# Mutational analysis of a minibinder against a Crinkler effector domain protein

The target was the Crinkler effector protein N-terminal domain-containing protein of *Jimgerdemannia flammicorona*.

Target sequence: MIIRLKLRHPKGLSLPTTMTAQIIWFKLTSPQEETSWIKLSLANVNDVNDLKEAIKNKKPVDLKDHDADRLILKAKKGTESDEQAQELNNSRESVLSLQERFGNDFEILVFLPAGK

Starting minibinder sequence: SPAESARAVNEYLRDVYSDPDADPATIVRRYSDVILNDDSLTLDQYRRMMRALKRQFARQGKGADELNRLLRQ

The two are predicted to dock like this:
């Protein structure tokens, strides 16, 4: 009886042993101004495409006229200046790869496409 | 709220700095809701918390690899 109920629950619900904060920070950048830094959870964020979706979901009013896949992201280490940020050109790059390149709690500058 | 976030950050910093033997993993777990879910936490406050944690690791002879493992779990 109990075994049947457990077989109905997918194993994808892992109980995390991790107590780490898996977060990053982003800000929205426009020609006139930028937002403050906004905290973003990396829960269920596996690649750059997921990251863009999570950003839009975090600021849906600010980004209402912009498709997530059209957001331009630049990433940097927390110790780097904004001018050192590098554009993320591969939407399939994994978050693990980003964390190896930029640190666990990397920082994102979000740019909107030109003409908006 | 910003006031609640500031109090939580001050408590975190007190816990990290007041006990040289404190286990950093236990402290991070205790404050995980603030780190993960508190939208009033600022990047400057977050950086202060992480700097304190790194200092505690260094005081205990623990390297950057141990800190990275803690933050990636």
């Amino acid at each position: 009886m109990i075994i049947r109920l457990k077989l109905r629950h997918p194993k994808g619900l892992s109980l995390p042993t991790t107590m780490t904060a898996q977060i990053i920070w982003f800000k929205l950048t426009s020609p006139q101004e930028e937002t403050s830094w906004i905290k973003l959870s990396l829960a269920n964020v596996n690649d750059v495409n997921d990251l863009k979706e999570a950003i839009k979901n975090k600021k849906p009013v600010d980004l209402k006229d912009h498709d997530a896949d059209r957001l331009i992201l630049k990433a940097k280490k927390g110790t780097e200046s904004d001018e050192q940020a590098q554009e993320l050109n591969n939407s399939r790059e994994s978050v693990l790869s980003l964390q190896e390149r930029f640190g666990n709690d990397f920082e994102i500058l979000v740019f909107l496409p030109a003409g908006k | 709220s910003p006031a609640e976030s500031a109090r939580a950050v001050n408590e975190y910093l007190r816990d990290v700095y007041s006990d040289p033997d404190a286990d950093p993993a236990t402290i991070v777990r205790r404050y995980s809701d603030v780190i993960l879910n508190d939208d009033s936490l600022t990047l400057d406050q977050y950086r202060r918390m992480m700097r304190a944690l790194k200092r505690q690791f260094a005081r205990q002879g623990k390297g950057a690899d141990e800190l990275n493992r803690l933050l990636r779990q």

All structures and outcomes below were predicted by models, and none was tested experimentally.

## p.Leu70Ile, p.Leu71Phe and p.Arg72Gln

For target binding, p.Leu70Ile, p.Leu71Phe and p.Arg72Gln were together predicted to be neutral, and were not retained. These helix 4 positions lost their backbone hydrogen bonds to target Thr20 and Gln22, although binder Gln72 still hydrogen-bonded to target Asn104. The lost bonds therefore appeared dispensable.

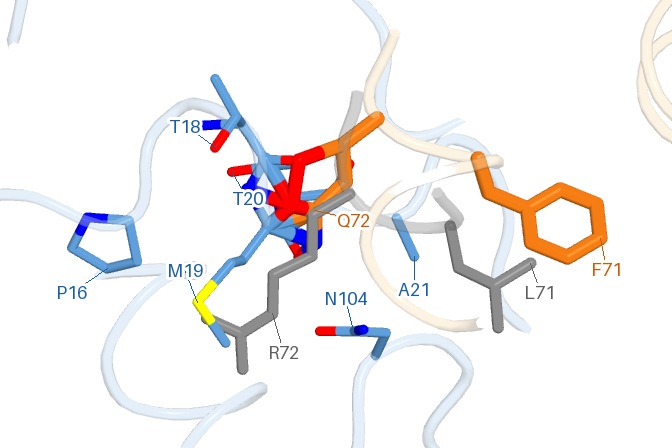
Binder p.Arg72Gln and p.Leu71Phe near target Met19, Thr20 and Asn104, with the old binder overlaid on the new pose (old side chains gray, new orange, target residues blue). The close-ups each come from a single predicted structure, whose polar contacts are dashed; the discussion ignores those that don't recur across predictions.

## p.Leu43Asn

The p.Leu43Asn variant was predicted to associate far less readily than the parent sequence. Leu43, in binder helix 3, had rested against target Trp25 and Trp37, whereas the variant could not be placed reliably. A small polar amide was probably a poor cover for these broad aromatic rings.

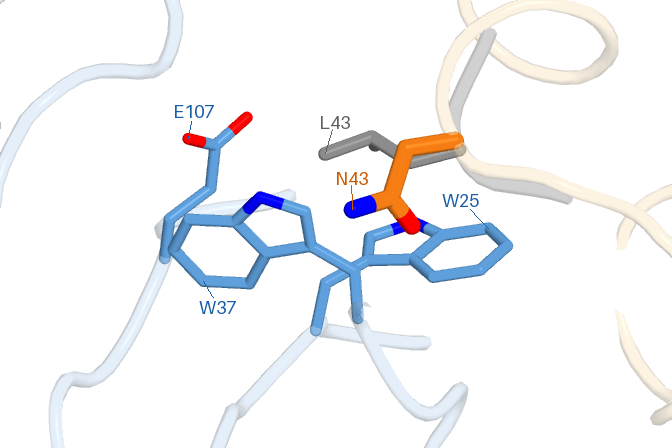
Binder p.Leu43Asn near target Trp25, Trp37 and Glu107, with the variant overlaid on the earlier pose.

## p.Asp38Glu, p.Tyr46Trp and p.Leu70Met

With p.Asp38Glu, p.Tyr46Trp and p.Leu70Met, the binder was expected to bind less strongly. Its loop residue 38 kept a backbone hydrogen bond to target Lys39, and Trp46 in helix 3 reproduced the tyrosine's contacts with target Ile23, Trp25 and Asp105. However, the pose shifted, binder Met70 lost touch with the target, and binder Asp39 lost its salt bridge to target Lys58. The bulkier indole may have displaced the binder, but its effect was not isolated.

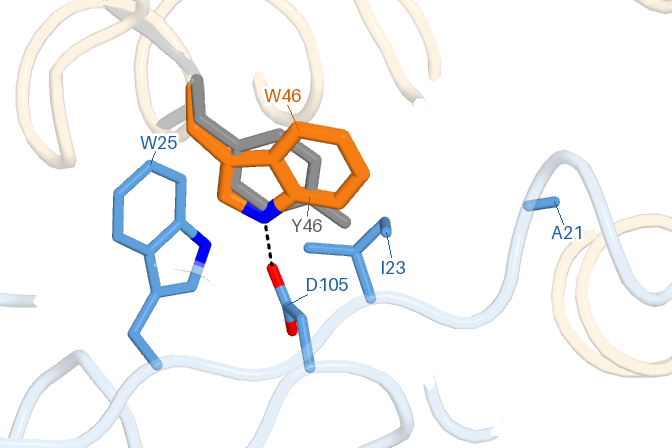
Binder p.Tyr46Trp near target Ile23, Trp25 and Asp105, with the old binder overlaid on the new pose.

## p.Ser5Ala

The p.Ser5Ala mutation yielded a binder predicted to grip about as firmly as the parent sequence, and was not kept. Neither residue at this helix 1 position made lasting contact with the target.

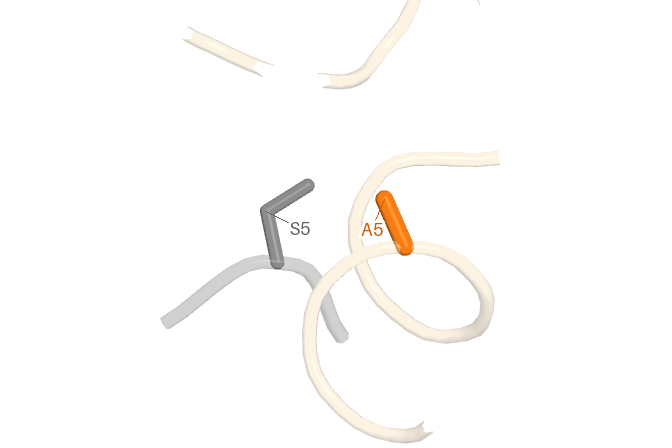
Binder p.Ser5Ala, with no target residue close enough to be drawn.

## p.Leu36Val

The p.Leu36Val mutation made a tighter binder in the model, and this variant became the parent sequence. In binder helix 2, leucine had lain against target Ala21; valine also reached target Ile23. Binder Leu41 meanwhile settled against target Lys39, while binder Gln73 lost a backbone hydrogen bond to target Thr20. The shorter side chain plausibly let the helix sit closer to this nonpolar patch.

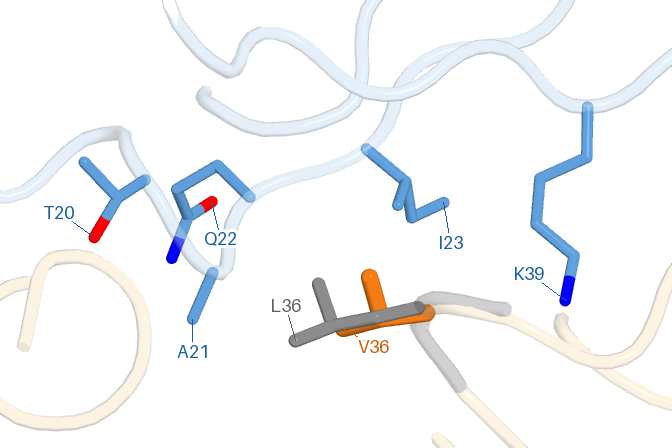
Binder p.Leu36Val near target Ala21, Ile23 and Lys39.

## p.Asp39Ile, p.Leu41Ile and p.Asn68Arg

The computed binding outlook for p.Asp39Ile, p.Leu41Ile and p.Asn68Arg was strongly negative. The pose shifted, and the binder loop carrying positions 39 and 41 lost its salt bridge to target Lys58 and most of its packing against target Lys39. In helix 4, binder Arg68 exchanged a hydrogen bond to target Asn104 for packing against target Leu96, Gln99 and Asn104, which apparently did not compensate.

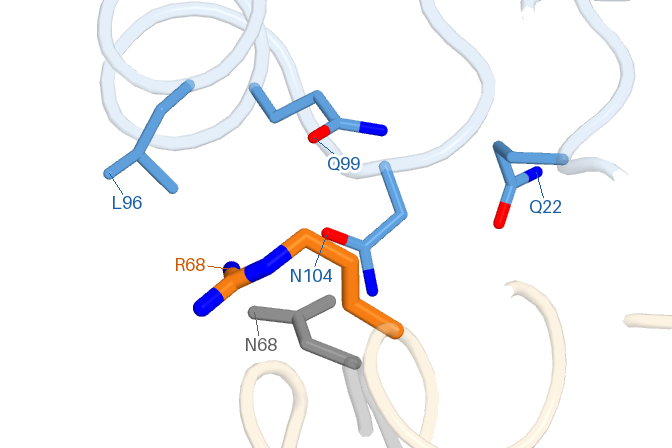
Binder p.Asn68Arg near target Leu96, Gln99 and Asn104, with the old binder overlaid on the new pose.

## p.Ile35Ser, p.Asn37Thr and p.Leu43His

The combination of p.Ile35Ser, p.Asn37Thr and p.Leu43His was predicted to benefit binding, and was carried forward. Binder His43 preserved the packing against target Trp25 and Trp37 and added a hydrogen bond to target Glu107. Unlike asparagine, histidine offers a ring as well as polarity, which may suit tryptophans bordered by an acid.

In helix 2, binder Ser35 kept its backbone bond to target Lys39 and gained contact with target Ile23, while position 37 remained peripheral. The pose shifted, and binder Arg47 formed a new salt bridge with target Asp105. The bridge to target Lys58 disappeared, so it was evidently not essential. No single mutation could be credited with the gain.

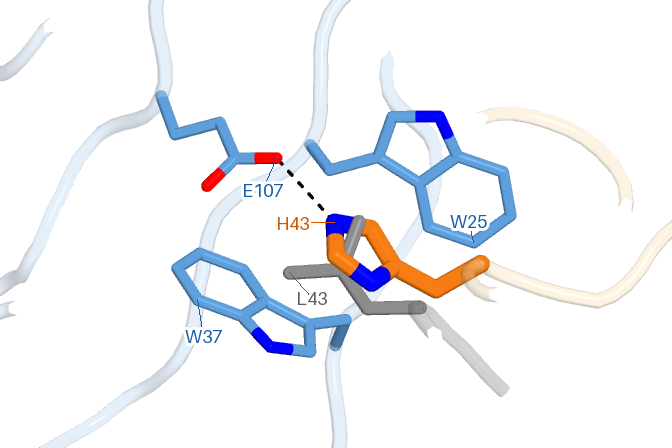
Binder p.Leu43His near target Trp25, Trp37 and Glu107.

## p.Ser32Tyr, p.Arg47Tyr and p.Met50Ile

The variant carrying p.Ser32Tyr, p.Arg47Tyr and p.Met50Ile was modelled as associating far less readily than the parent sequence. In helix 3, binder Arg47 had formed salt bridges with target Asp105 and Glu107; tyrosine hydrogen-bonded to both residues but supplied no positive charge. Binder Ile50 still touched target Asp105, and binder residue 32, in helix 2, moved its contact from target Thr20 to Gln22. Lost charge pairing was a plausible cause, although packing by binder Ser35, Tyr46 and Arg72 also diminished.

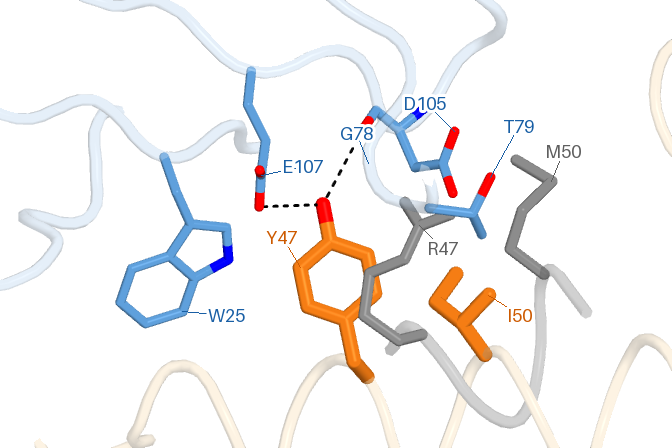
Binder p.Arg47Tyr and p.Met50Ile near target Gly78, Asp105 and Glu107.

## p.Arg29Asn, p.Arg47Gln and p.Leu71Gly

After p.Arg29Asn, p.Arg47Gln and p.Leu71Gly, the binder was expected to bind far less strongly. No dependable pose emerged. Binder Arg29, in helix 2, had made no stable contact, but neutral glutamine could not replace the salt bridges of binder Arg47. Glycine also removed the side chain of binder Leu71, which had lain against target Asn104, and may have loosened helix 4.

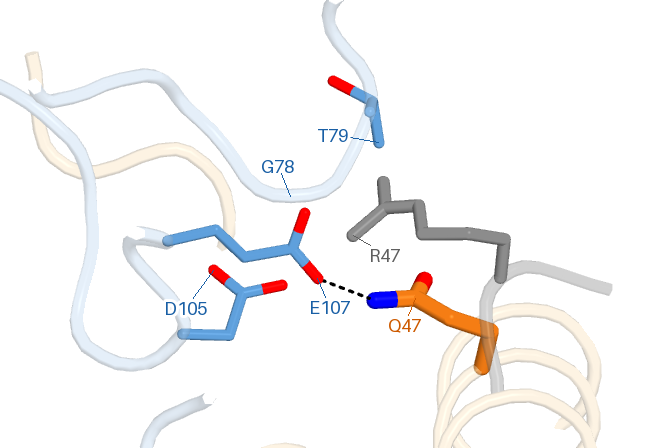
Binder p.Arg47Gln near target Gly78, Asp105 and Glu107.

## p.Thr37Asn, p.Leu41Lys and p.Met50Arg

Together, p.Thr37Asn, p.Leu41Lys and p.Met50Arg gave a predicted grip far weaker than that of the parent sequence. The complex could not be modelled with confidence. Asparagine had been tolerated at binder position 37 earlier, making the new charges likelier causes. Binder Leu41 had only grazed target Trp25 and Met50 had lain against target Asp105, so positive charge near this acid did not guarantee a gain.

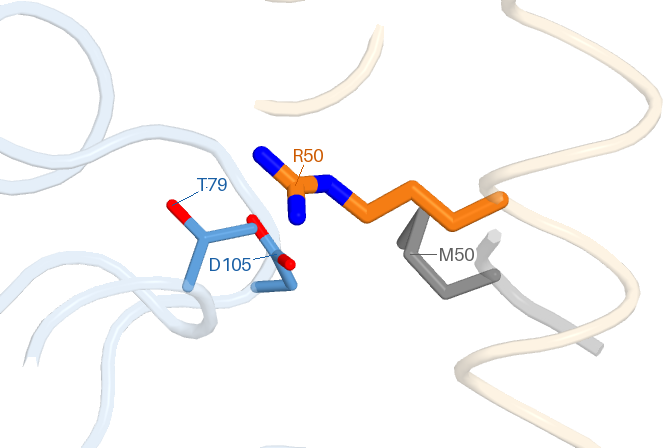
Binder p.Met50Arg near target Thr79 and Asp105, with the variant overlaid on the earlier pose.

## p.Tyr31Phe, p.Val36Ala and p.Lys54Arg

The mutations p.Tyr31Phe, p.Val36Ala and p.Lys54Arg made a tighter binder in the model, and this variant became the parent sequence. Binder position 31, in helix 2, stayed off the interface, and Arg54, in helix 3, maintained the lysine's salt bridge to target Asp105. Binder Ala36 lost a backbone bond to target Lys39 and only brushed the surface around target Ala21. New hydrogen bonds joined binder Asp33 to target Thr20 and binder Arg72 to target Asn104. A smaller residue 36 may have eased the fit, but the mutations were not separated.

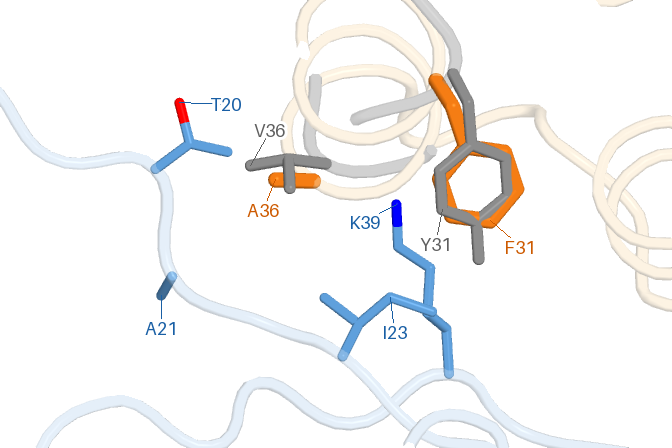
Binder p.Val36Ala and p.Tyr31Phe, shown with target Thr20, Ala21, Ile23 and Lys39.

## p.Asp33Ser

The computed outlook for p.Asp33Ser was neutral, and the parent sequence was kept. Serine at this helix 2 position lost the aspartate's hydrogen bond to target Thr20, suggesting that the bond contributed little.

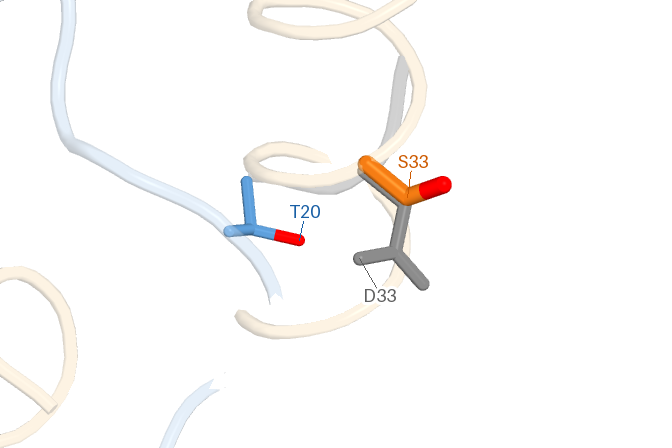
Binder p.Asp33Ser near target Thr20.

## p.Tyr12Phe, p.Ala36Leu and p.His43Leu

Combining p.Tyr12Phe, p.Ala36Leu and p.His43Leu was predicted to be highly detrimental to binding. Binder position 12, in helix 1, made no persistent contact, while the other mutations restored the starting leucines. Binder Leu43 covered the target tryptophans but could not hydrogen-bond to target Glu107. Binder Leu36 pressed on target Ala21, binder Ser35 lost contact with target Ile23, and binder Arg47 approached the like-charged target Lys76. The result was consistent with the earlier gains having depended partly on positions 36 and 43.

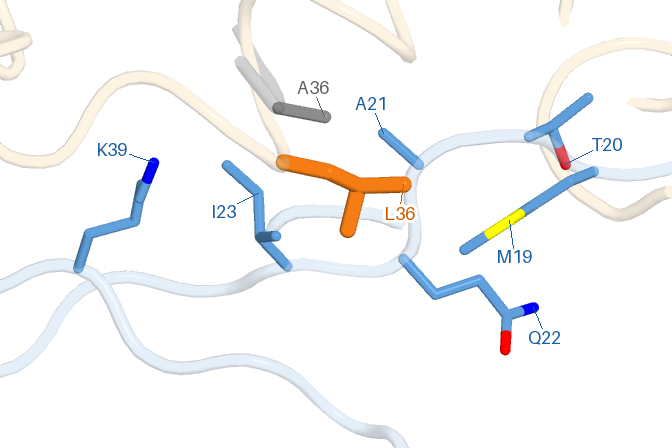
Binder p.Ala36Leu near target Thr20, Ala21, Ile23 and Lys39.

## p.Thr42Ile

The p.Thr42Ile variant was predicted to associate far less readily than the parent sequence. It had no reliable pose, although binder Thr42 had only skimmed target Trp25, so the contacts did not explain the loss. Threonine just before a helix often caps it through its hydroxyl, and isoleucine may have deprived helix 3 of that support.

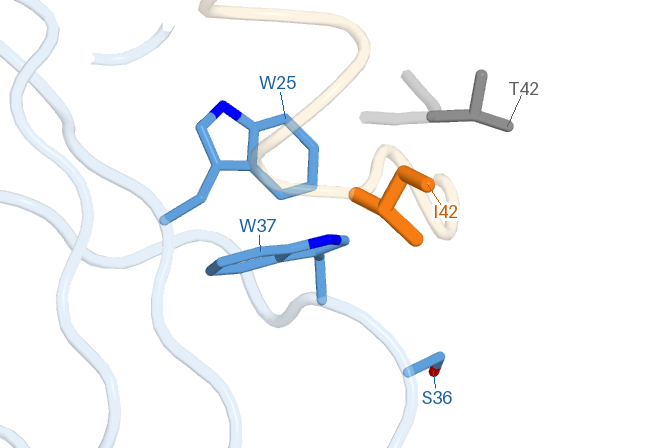
Binder p.Thr42Ile near target Trp25, Ser36 and Trp37, with the variant overlaid on the earlier pose.

## p.Ser32Ala, p.Asn68Asp and p.Gln73Arg

With p.Ser32Ala, p.Asn68Asp and p.Gln73Arg, the binder was expected to bind about as strongly as the parent sequence, which was retained. Binder residue 32 remained marginal to target Thr20, and the terminal Arg73 came just within reach of target Met19. Binder Asp68 gained hydrogen bonds to target Asn104, without evident net benefit.

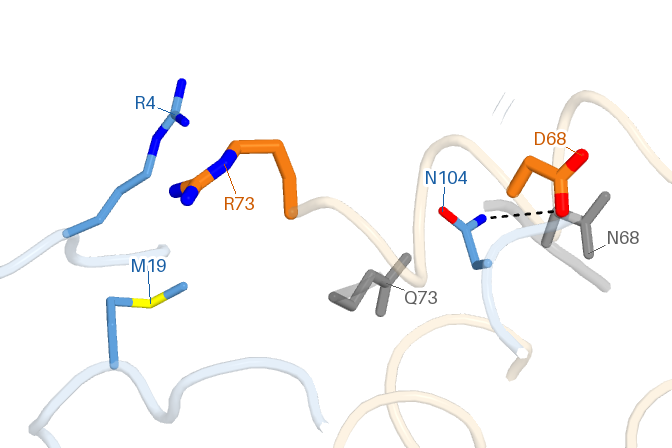
Binder p.Gln73Arg and p.Asn68Asp near target Arg4, Met19 and Asn104.

## p.Tyr46Val

The p.Tyr46Val mutation yielded a binder predicted to grip far less firmly than the parent sequence. Binder Tyr46 had spanned target Ile23, Trp25 and Asp105, whereas valine reached only Trp25. The neighbouring binder Arg47 also lost its salt bridge to target Asp105. Valine was probably too short to fill this site.

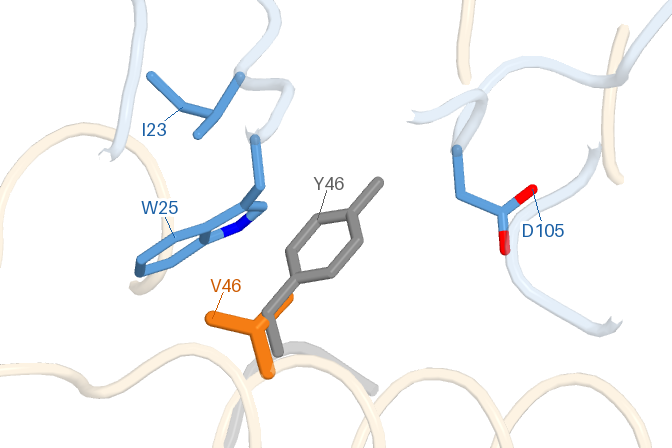
Binder p.Tyr46Val near target Ile23, Trp25 and Asp105.

## The resulting design

The best design carried p.Tyr31Phe, p.Ile35Ser, p.Leu36Ala, p.Asn37Thr, p.Leu43His and p.Lys54Arg. It was predicted to bind far better than the starting sequence, with a confidently modelled interface.

Final sequence: SPAESARAVNEYLRDVYSDPDADPATIVRRFSDVSATDDSLTHDQYRRMMRALRRQFARQGKGADELNRLLRQ

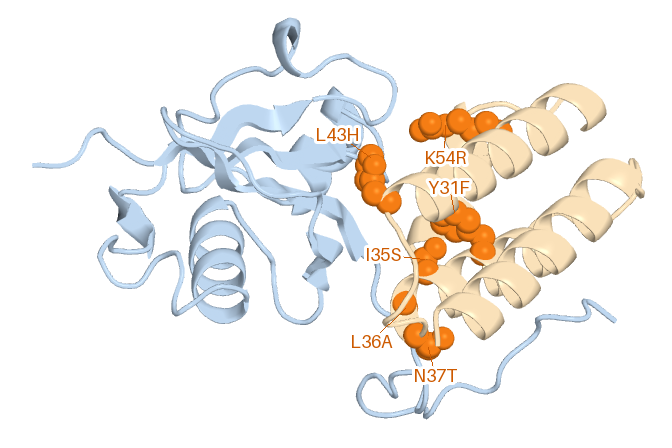
The final complex, with the target pale blue, the binder pale orange and side chains differing from the start as orange spheres.

## What the target favored

The predictions placed the core of the interface on binder helix 3. They favored histidine at position 43, covering target Trp25 and Trp37 while bonding to target Glu107, and tyrosine at 46, spanning target Ile23 and Trp25. Positive residues at binder positions 47 and 54 complemented the acidic patch of target Asp105 and Glu107, with Met50 packed alongside. The better designs also had small residues at binder positions 35 and 36, with backbone hydrogen bonds from positions 35 and 38 to target Lys39. Peripheral hydrogen bonds to target Thr20 and Asn104 appeared to matter less.

The predictions argued most directly against binder p.Leu43Asn, p.Tyr46Val and p.Thr42Ile, and preferred valine to leucine at position 36. Removing the charge at binder position 47, placing tryptophan at 46 and adding positive charge at 41 and 50 were also disfavored, although each was examined only alongside other mutations.